# Side-chain changes in a nanobody modelled against a YD repeat-containing protein

The target was a YD repeat-containing protein from Bacillales, possibly a single domain of it.

Target sequence: MAVFVLMLKEFEDEERVVYQYGPNEDLMGRIEYDKKNGVINQLSQIDSQEFADEFFFKRAGRRLSRMIIKENQNFVDRTTIES

Starting nanobody, numbered sequentially rather than by an antibody scheme: QVQLVESGGGLVQAGGSLRLSCAASGLVSRIRLMAWFRRAPGKEREFVAAINTRGGTTYYADSVKGRFTISRDHAKNTVSLQMNSLRPEDTAVYYCAAALIIVERFIPDEEFYDYWGQGTRVTVSA

Predicted complex (target, then binder):
């Protein structure tokens, strides 16, 4: 079964970019890229009995890493990952 | 571009020690994390240890804690793995890896590493 991961940019400044990630707009965790230290951090988890946070965060982390490394740090407002 | 070259592998008896080295060259200033993985015969590659290139924080797999020490020589862009109290199950090809971005929760996950060495063989005899 295909699983959909939605990422929405919450904000971006000179020090970091923050995305919400999750199965839908009403159920999101938060992921950040710390531009100075080169670190992707989890700010909050998806809080759900139905959706495992680890699955969503891992895919969000891979997508965000790709934006940084392969897409010239072009942080799009909205993106989706279909597994 | 980053190139990683491992050295120091060999044959050692159980209870012995080895020190592996990994020399990084190219655009090394962009590396944020350096790590060792290993692949035993017939098994998937697994995480061993990592070191953050800023601040020097270290990470270890449970199976090697207290026996292995990862360290970094800032001047030579070299990462070393001191392996003490070796066991037959430590027999593997050891790979150096580097990541440009740290994803703290997935440091043990090889898919988040961008550059890999060719590996150095370690054999631990009973």
């Amino acid at each position: 079964m295909a699983v959909f991961v939605l990422m929405l940019k919450e904000f971006e400044d000179e020090e970091r970019v923050v995305y919400q990630y999750g199965p839908n707009e009403d159920l999101m965790g938060r992921i950040e890229y710390d531009k100075k230290n080169g670190v992707i951090n989890q700010l909050s988890q998806i809080d759900s009995q139905e959706f495992a946070d680890e699955f969503f965060f891992k895919r969000a982390g891979r997508r965000l890493s790709r934006m940084i490394i392969k897409e010239n740090q072009n942080f799009v407002d909205r993106t989706t990952i279909e597994s | 571009q980053v190139q990683l070259v491992e050295s120091g592998g060999g044959l050692v008896q159980a209870g012995g020690s080895l020190r592996l080295s990994c020399a990084a060259s190219g655009l090394v200033s962009r590396i944020r994390l350096m790590a060792w993985f290993r692949r035993a015969p017939g098994k998937e590659r697994e995480f061993v240890a990592a070191i953050n290139t800023r601040g020097g924080t270290t990470y270890y797999a449970d199976s090697v804690k207290g026996r292995f020490t990862i360290s970094r020589d800032h001047a030579k862009n070299t990462v070393s793995l001191q392996m003490n109290s070796l066991r037959p199950e430590d027999t593997a090809v050891y790979y150096c890896a580097a990541a440009l971005i740290i994803v703290e929760r997935f440091i043990p996950d090889e898919e988040f590493y961008d550059y890999w060495g060719q590996g150095t063989r370690v054999t631990v005899s009973a």

All structures and binding effects were computed, not measured, and may be mistaken.

## CDR3 along the target's strand and helical face

V103P+D109Y on the binder: predicted binding fell far below that of the parent, the best design so far and here the starting nanobody. In the parent's CDR3, Val103 rested on target Ile40 and Asp109 formed a salt bridge with target Lys58. The candidate could not be placed reliably on the target. Proline may have distorted the backbone beside the target's strand, and tyrosine removed a complementary charge, but these effects were not separated.

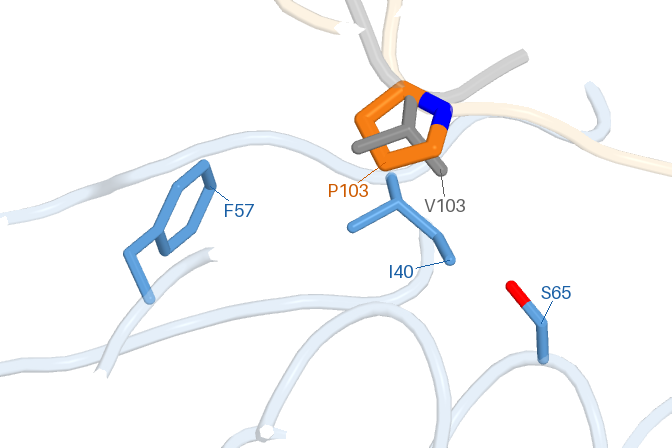
V103P near target Ile40, Phe57 and Ser65, with the old side chain in gray, the new one in orange and target residues in blue. These views use one predicted model apiece and draw its polar contacts as dashes; only those that persist from model to model count as bonds in the text.

The predicted effect of R105M+F112N on affinity was strongly detrimental. Binder Arg105 had hydrogen-bonded to target Gln42, paired with Asp53 and lain against Glu54 and Phe57, while binder Phe112 had covered target Lys58, Gly61 and Arg62. No dependable binding mode emerged. A small, polar asparagine would plausibly cover that helical surface poorly, although the methionine may also have contributed.

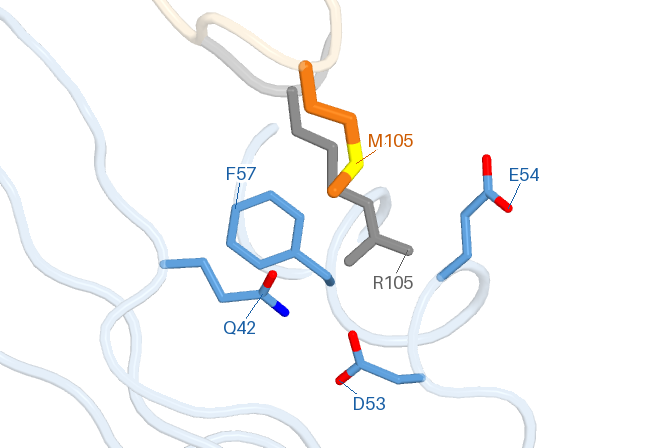
R105M with target Gln42, Asp53, Glu54 and Phe57.

Modelled binding by the I102V+D114S variant trailed that of the parent. Binder Val102 kept the backbone hydrogen bonds to target Gly38 and Ile40 but, being shorter than isoleucine, lost the packing on target Val39. Binder residue 114 only grazed target Ile69 in either form. Elsewhere, binder Ile101 traded target Tyr33 for Ser65, and binder Glu111 lost its salt bridge to target Lys58.

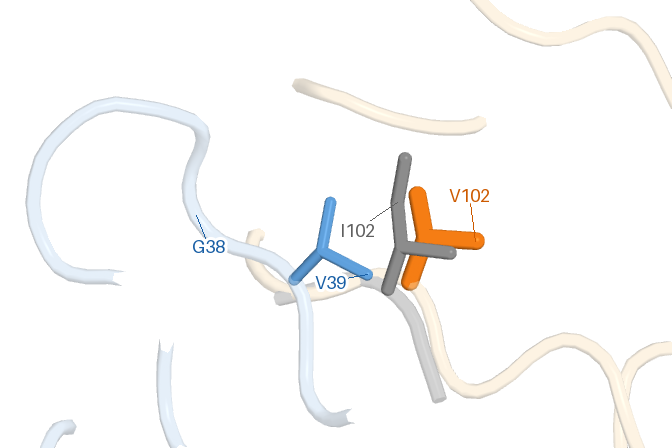
I102V beside target Gly38 and Val39.

There was reason to expect that R32N+F112Y would make binding much weaker. Binder Arg32, in CDR1, had only brushed target Lys36, Asn37 and Gly38, whereas binder Phe112 had lain against the helical face. The candidate had no well-defined placement, so its contacts could not show which change mattered more.

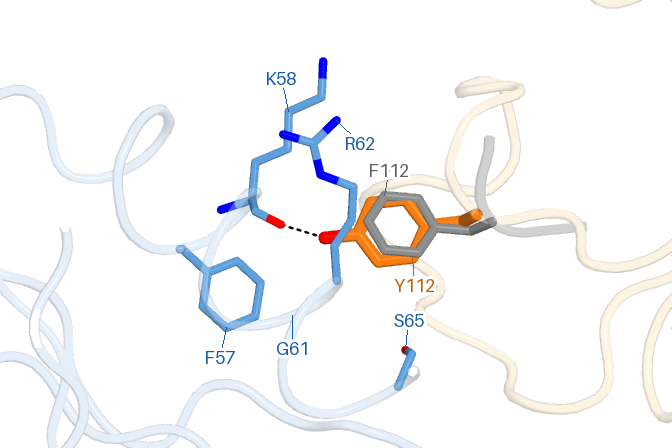
F112Y among target Phe57, Lys58, Gly61, Arg62 and Ser65.

The binder with E104Q was predicted to outbind the parent. Binder Glu104 had made only marginal contact with target Val39 and Ile40, but Gln104 formed a backbone-to-backbone hydrogen bond with Ile40, extending the pairing begun by binder Ile102. Because the bond involved the main chain, removing the charge probably helped indirectly, by letting the loop settle against the strand. This candidate became the parent.

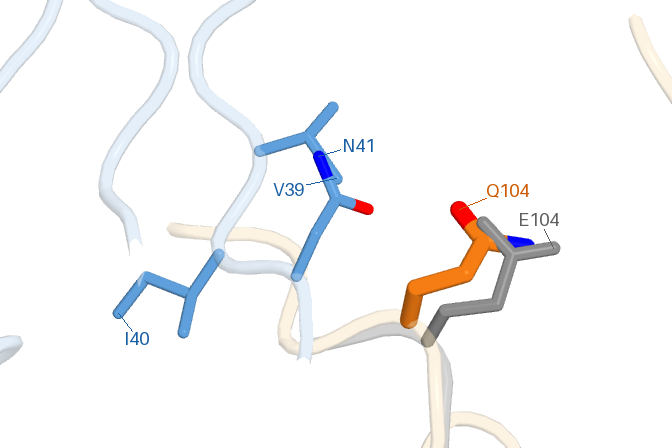
E104Q alongside target Val39, Ile40 and Asn41.

## CDR1 and the flanks of CDR3

R32Q on the binder: predicted binding was down relative to the parent. In the new parent, binder Arg32 donated a hydrogen bond to the backbone of target Asn37, a loop residue. The shorter, neutral glutamine scarcely reached target Asn37 and Gly38. A new hydrogen bond from binder Arg54 to target Asn37 apparently did not compensate.

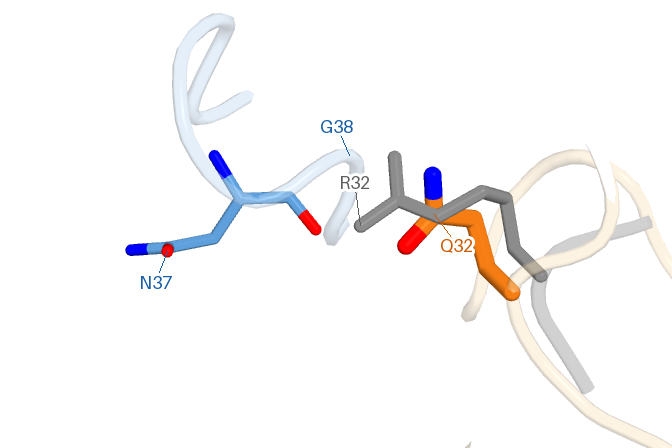
R32Q near target Asn37 and Gly38.

The computed effect of F112Y alone on affinity was severely detrimental. Like phenylalanine, binder Tyr112 lay against target Lys58 and Arg62, and it added a hydrogen bond to the Lys58 backbone. However, binder Arg105 lost a salt bridge that it made to target Glu54 in this parent. The cost of burying a hydroxyl, or a shift of the loop, may have outweighed the new bond, but the contacts did not fully explain so large a drop.

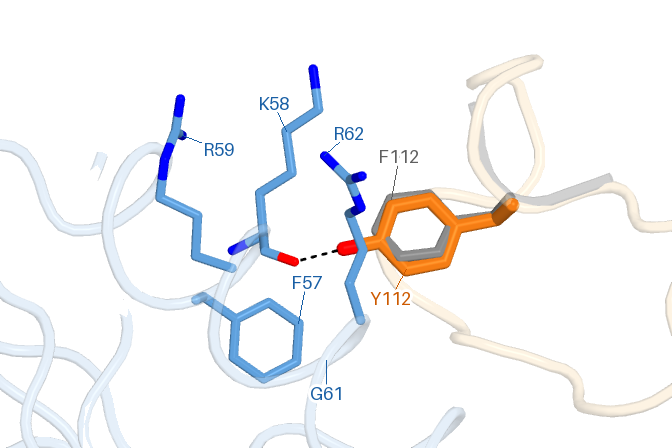
F112Y with target Phe57, Lys58, Arg59, Gly61 and Arg62.

Predicted binding by the L100R variant lagged far behind that of the parent. Binder Leu100 had made a hydrophobic contact with target Ile69, whereas Arg100 only skimmed Ile69 and Gly38. An isoleucine side chain offers a charged group no partner, which suggested that this position needed a nonpolar residue.

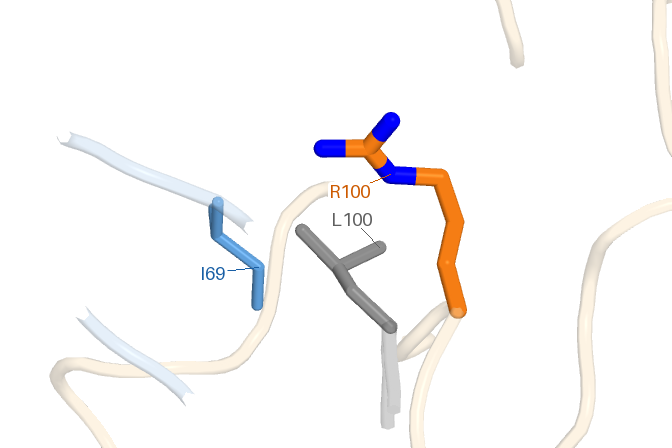
L100R next to target Ile69.

## The middle of CDR3

There was reason to expect much weaker binding from V103F+F106I. Binder Phe103 kept valine's contact with target Ile40 and also reached Gly61, and binder Ile101 gained target Ser65. In contrast, binder Ile106 hardly met target Phe57 and Lys58, where phenylalanine had engaged both as well as Glu54. Binder Arg105 also lost its packing and salt bridge with target Glu54. Added bulk at 103 may have displaced the loop, or the β-branched isoleucine may have fitted poorly at 106.

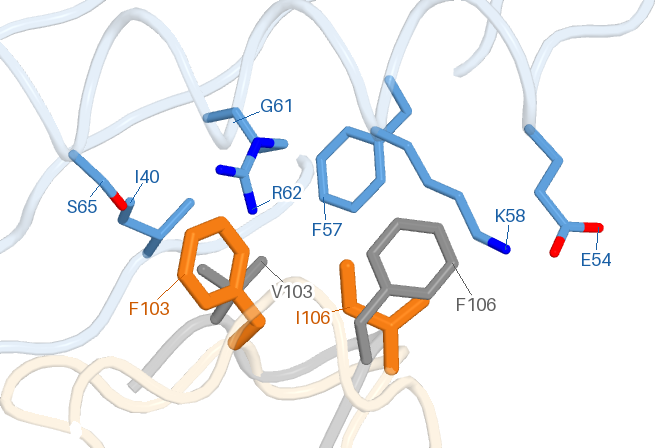
V103F+F106I with target Ile40, Glu54, Phe57, Lys58, Gly61, Arg62 and Ser65.

The binder with Q104R+R105K underperformed the parent in the predictions. Binder Arg104 retained the backbone bond to target Ile40, and added packing on Val39 and a hydrogen bond to Asn41. Binder Lys105 kept the positive charge but gave up arginine's hold on target Gln42, Asp53, Glu54 and Phe57, leaving only glancing contacts. That loss seemed the likelier cause, implying that charge alone was not enough at 105.

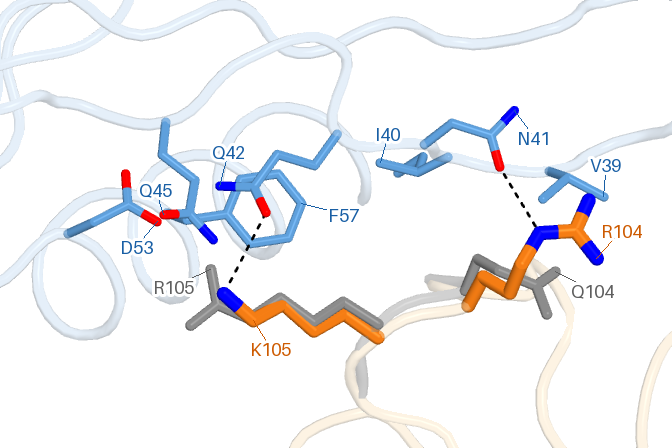
Q104R+R105K with target Val39, Ile40, Asn41, Gln42, Gln45, Asp53 and Phe57.

R105V+D109S on the binder: computed binding was sharply down from the parent's, and no reliable complex was obtained. The changes removed the side chains that had formed salt bridges from binder position 105 to target Asp53 and Glu54, and from 109 to target Lys58. Valine may also have been too short to make up for this by packing against target Phe57.

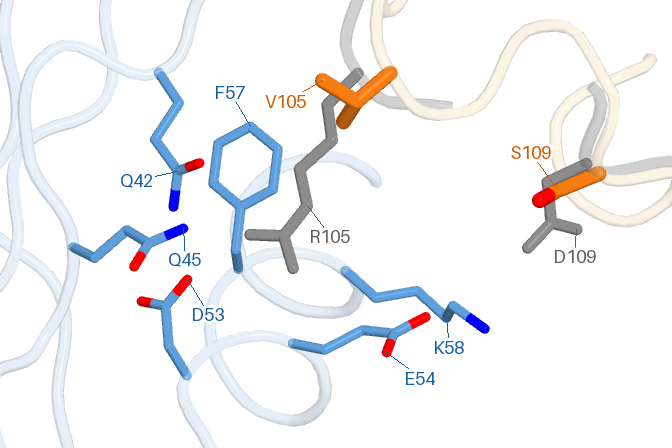
R105V+D109S with target Gln42, Gln45, Asp53, Glu54, Phe57 and Lys58.

The expected effect of F106R+D109S on affinity was detrimental. Binder Arg106 still lay against target Phe57 and Lys58 and formed a salt bridge with Glu54, but neighbouring binder Arg105 lost its contacts with Glu54 and Phe57, as though the arginines competed. Binder Ser109 made no lasting contact in place of the salt bridge to target Lys58. New packing of binder Gln104 on target Asn41 evidently did not offset these losses.

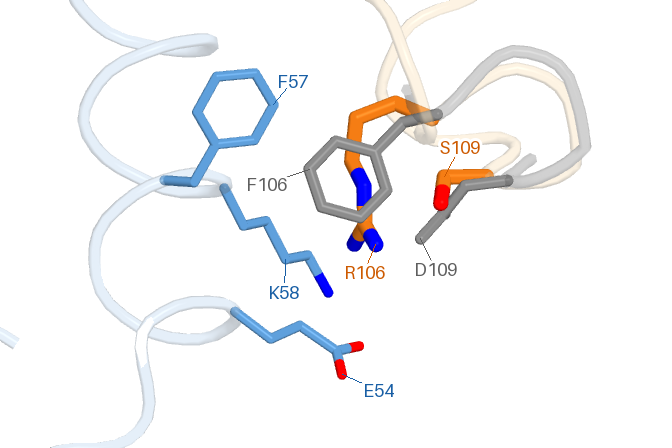
F106R+D109S near target Glu54, Phe57 and Lys58.

## The CDR loops around the target's strand and helical face

Modelled binding by the R32N variant fell far short of the parent's. Binder Asn32 lost the hydrogen bond to the target Asn37 backbone and made no stable contact. CDR3 contacts also shifted: binder Arg105 lost its salt bridge to target Glu54, binder Phe106 left Glu54 and Phe57, and binder Ile107 came onto Phe57 and Lys58. Together with R32Q, this suggested that arginine's reach or charge helped to orient the nanobody.

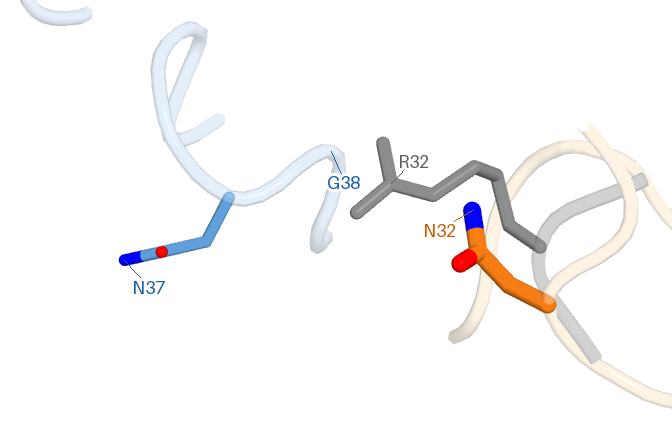
R32N near target Asn37 and Gly38.

There was reason to expect that R30F+I101L would weaken binding. In CDR1, binder Arg30 had lightly touched target Ile69, and Phe30 found no steady partner. Binder Leu101 kept target Ile68 and Ile69 and gained Tyr33, Gly38 and Ser65, but lost Ile40. The salt bridge from binder Arg105 to target Glu54 also disappeared. Isoleucine's shape may have suited this hydrophobic patch better, though neither change was tested alone.

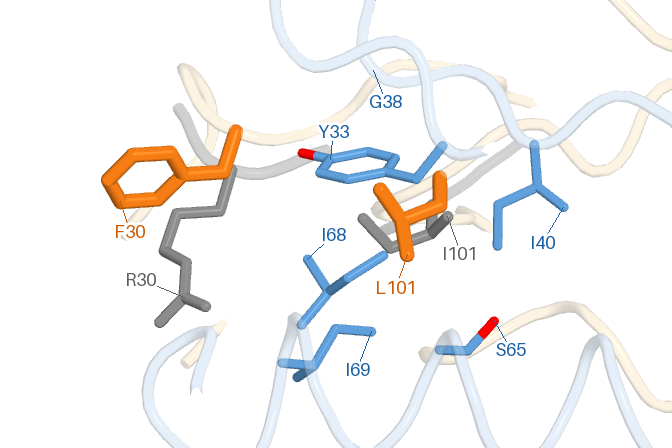
R30F+I101L with target Tyr33, Gly38, Ile40, Ser65, Ile68 and Ile69.

The binder with R105L+D114Q was computed to outbind the parent. Binder Leu105 gave up arginine's polar bonds but stayed against target Phe57, and binder Gln114 settled on target Ile69, where aspartate had made no steady contact. Binder Gln104 gained packing on target Asn41 and a hydrogen bond to the Gln42 backbone. The salt bridges at 105 thus appeared dispensable in this combination, perhaps because such bonds often barely repay the cost of shedding water. Neither change could be credited alone, and both were carried forward with E104Q.

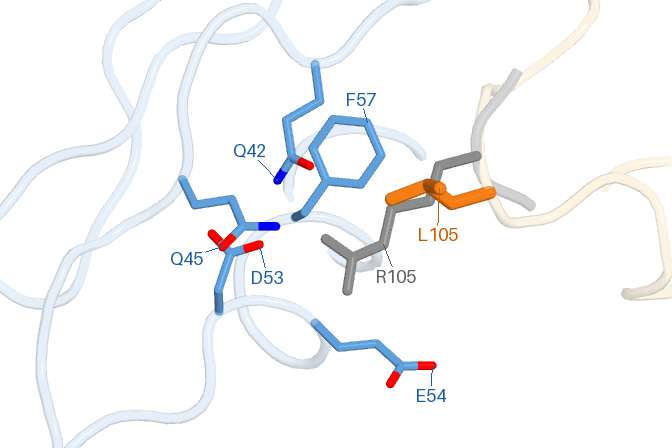
R105L with target Gln42, Gln45, Asp53, Glu54 and Phe57.

I102W on the binder: predicted binding dropped steeply from that of the parent. Binder Ile102 had rested on target Val39 while its backbone paired with Gly38 and Ile40. With tryptophan, no trustworthy placement was found, possibly because the large indole could not fit while the backbones stayed paired.

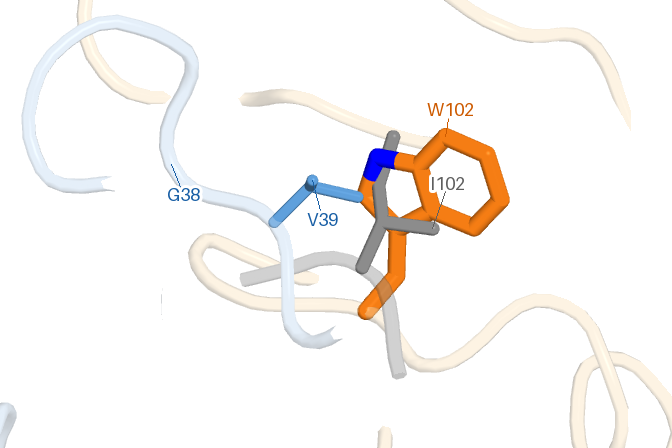
I102W beside target Gly38 and Val39.

The predicted effect of G55D+F106L on affinity was beneficial. Binder residue 55, in CDR2, had no persistent target contact before or after. Binder Leu106 kept target Phe57 and Lys58 while releasing Glu54. Nearby, binder Val103, Leu105 and Phe112 gained packing on target Phe57, Gln42 and Gly61, respectively, although binder Gln104 lost its contacts with target Asn41 and Gln42. The smaller leucine may have let CDR3 sit more snugly, but an indirect contribution from Asp55 could not be excluded. This candidate became the parent.

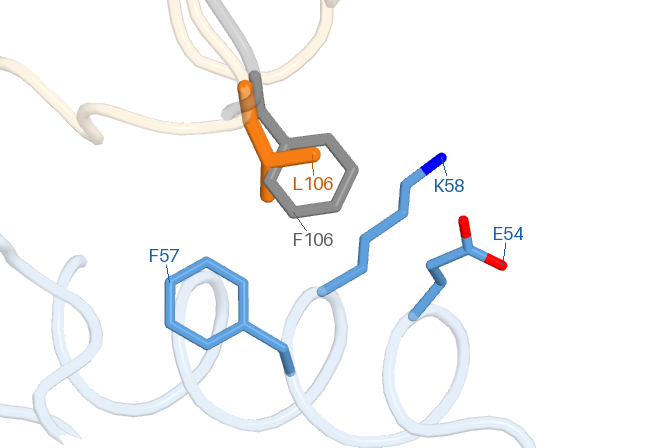
F106L near target Glu54, Phe57 and Lys58.

Computed binding by the I101S+L105Q variant trailed that of the parent by a wide margin. Binder Ile101 had nestled among target Tyr33, Ile40, Ile68 and Ile69, and binder Leu105 had lain on target Gln42 and Phe57. The candidate adopted no convincing binding mode, plausibly because both changes put polar groups where nonpolar ones had packed.

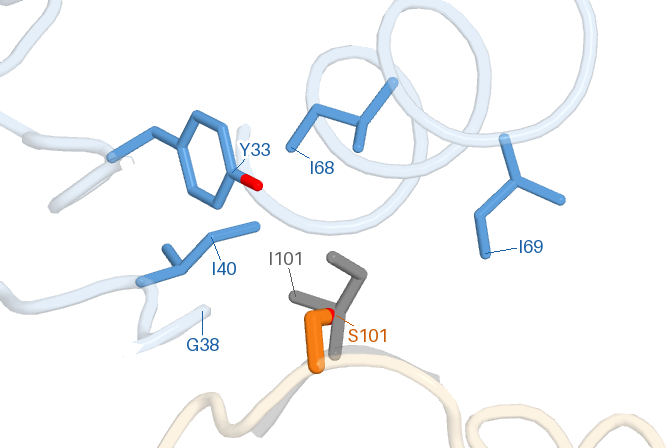
I101S, with the variant superimposed on the parent's pose, among target Tyr33, Gly38, Ile40, Ile68 and Ile69.

## The interface as a whole

The best design carried G55D+E104Q+R105L+F106L+D114Q. It was predicted to bind far better than the starting nanobody, and its interface was modelled with confidence.

Final sequence: QVQLVESGGGLVQAGGSLRLSCAASGLVSRIRLMAWFRRAPGKEREFVAAINTRDGTTYYADSVKGRFTISRDHAKNTVSLQMNSLRPEDTAVYYCAAALIIVQLLIPDEEFYQYWGQGTRVTVSA

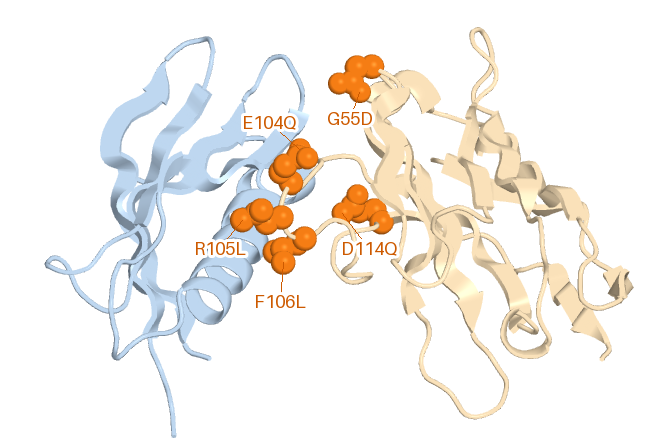
The whole final complex, with the target in pale blue, the binder in pale orange and side chains that differ from the start as orange spheres.

The predictions favored a largely hydrophobic CDR3 that paired its backbone with the target's strand at Gly38 and Ile40 and covered the adjacent helical face. On the binder, this meant aliphatic Leu100 and Ile101 against the patch around target Ile69, medium-sized Ile102 and Val103 along the strand, and neutral glutamine rather than glutamate at 104. Leucines at 105 and 106 against target Phe57, and glutamine at 114 against target Ile69, were also favored, though each arrived with a second change. Around this core, the best binder kept Arg32 at the target Asn37 backbone, Phe112 over target Lys58, Gly61 and Arg62, and acidic residues at 109 and 111 facing that basic patch.

The predictions disfavored shorter amides at binder position 32, arginine at 100, tryptophan at 102 and tyrosine at 112. On the less certain evidence of paired changes, they also argued against serine or leucine at 101, valine at 102, proline or phenylalanine at 103, β-branched or new polar residues at 105 and 106, and loss of the acid at 109. Overall, they favored well-fitting nonpolar side chains and backbone pairing over simply adding side-chain hydrogen bonds or salt bridges.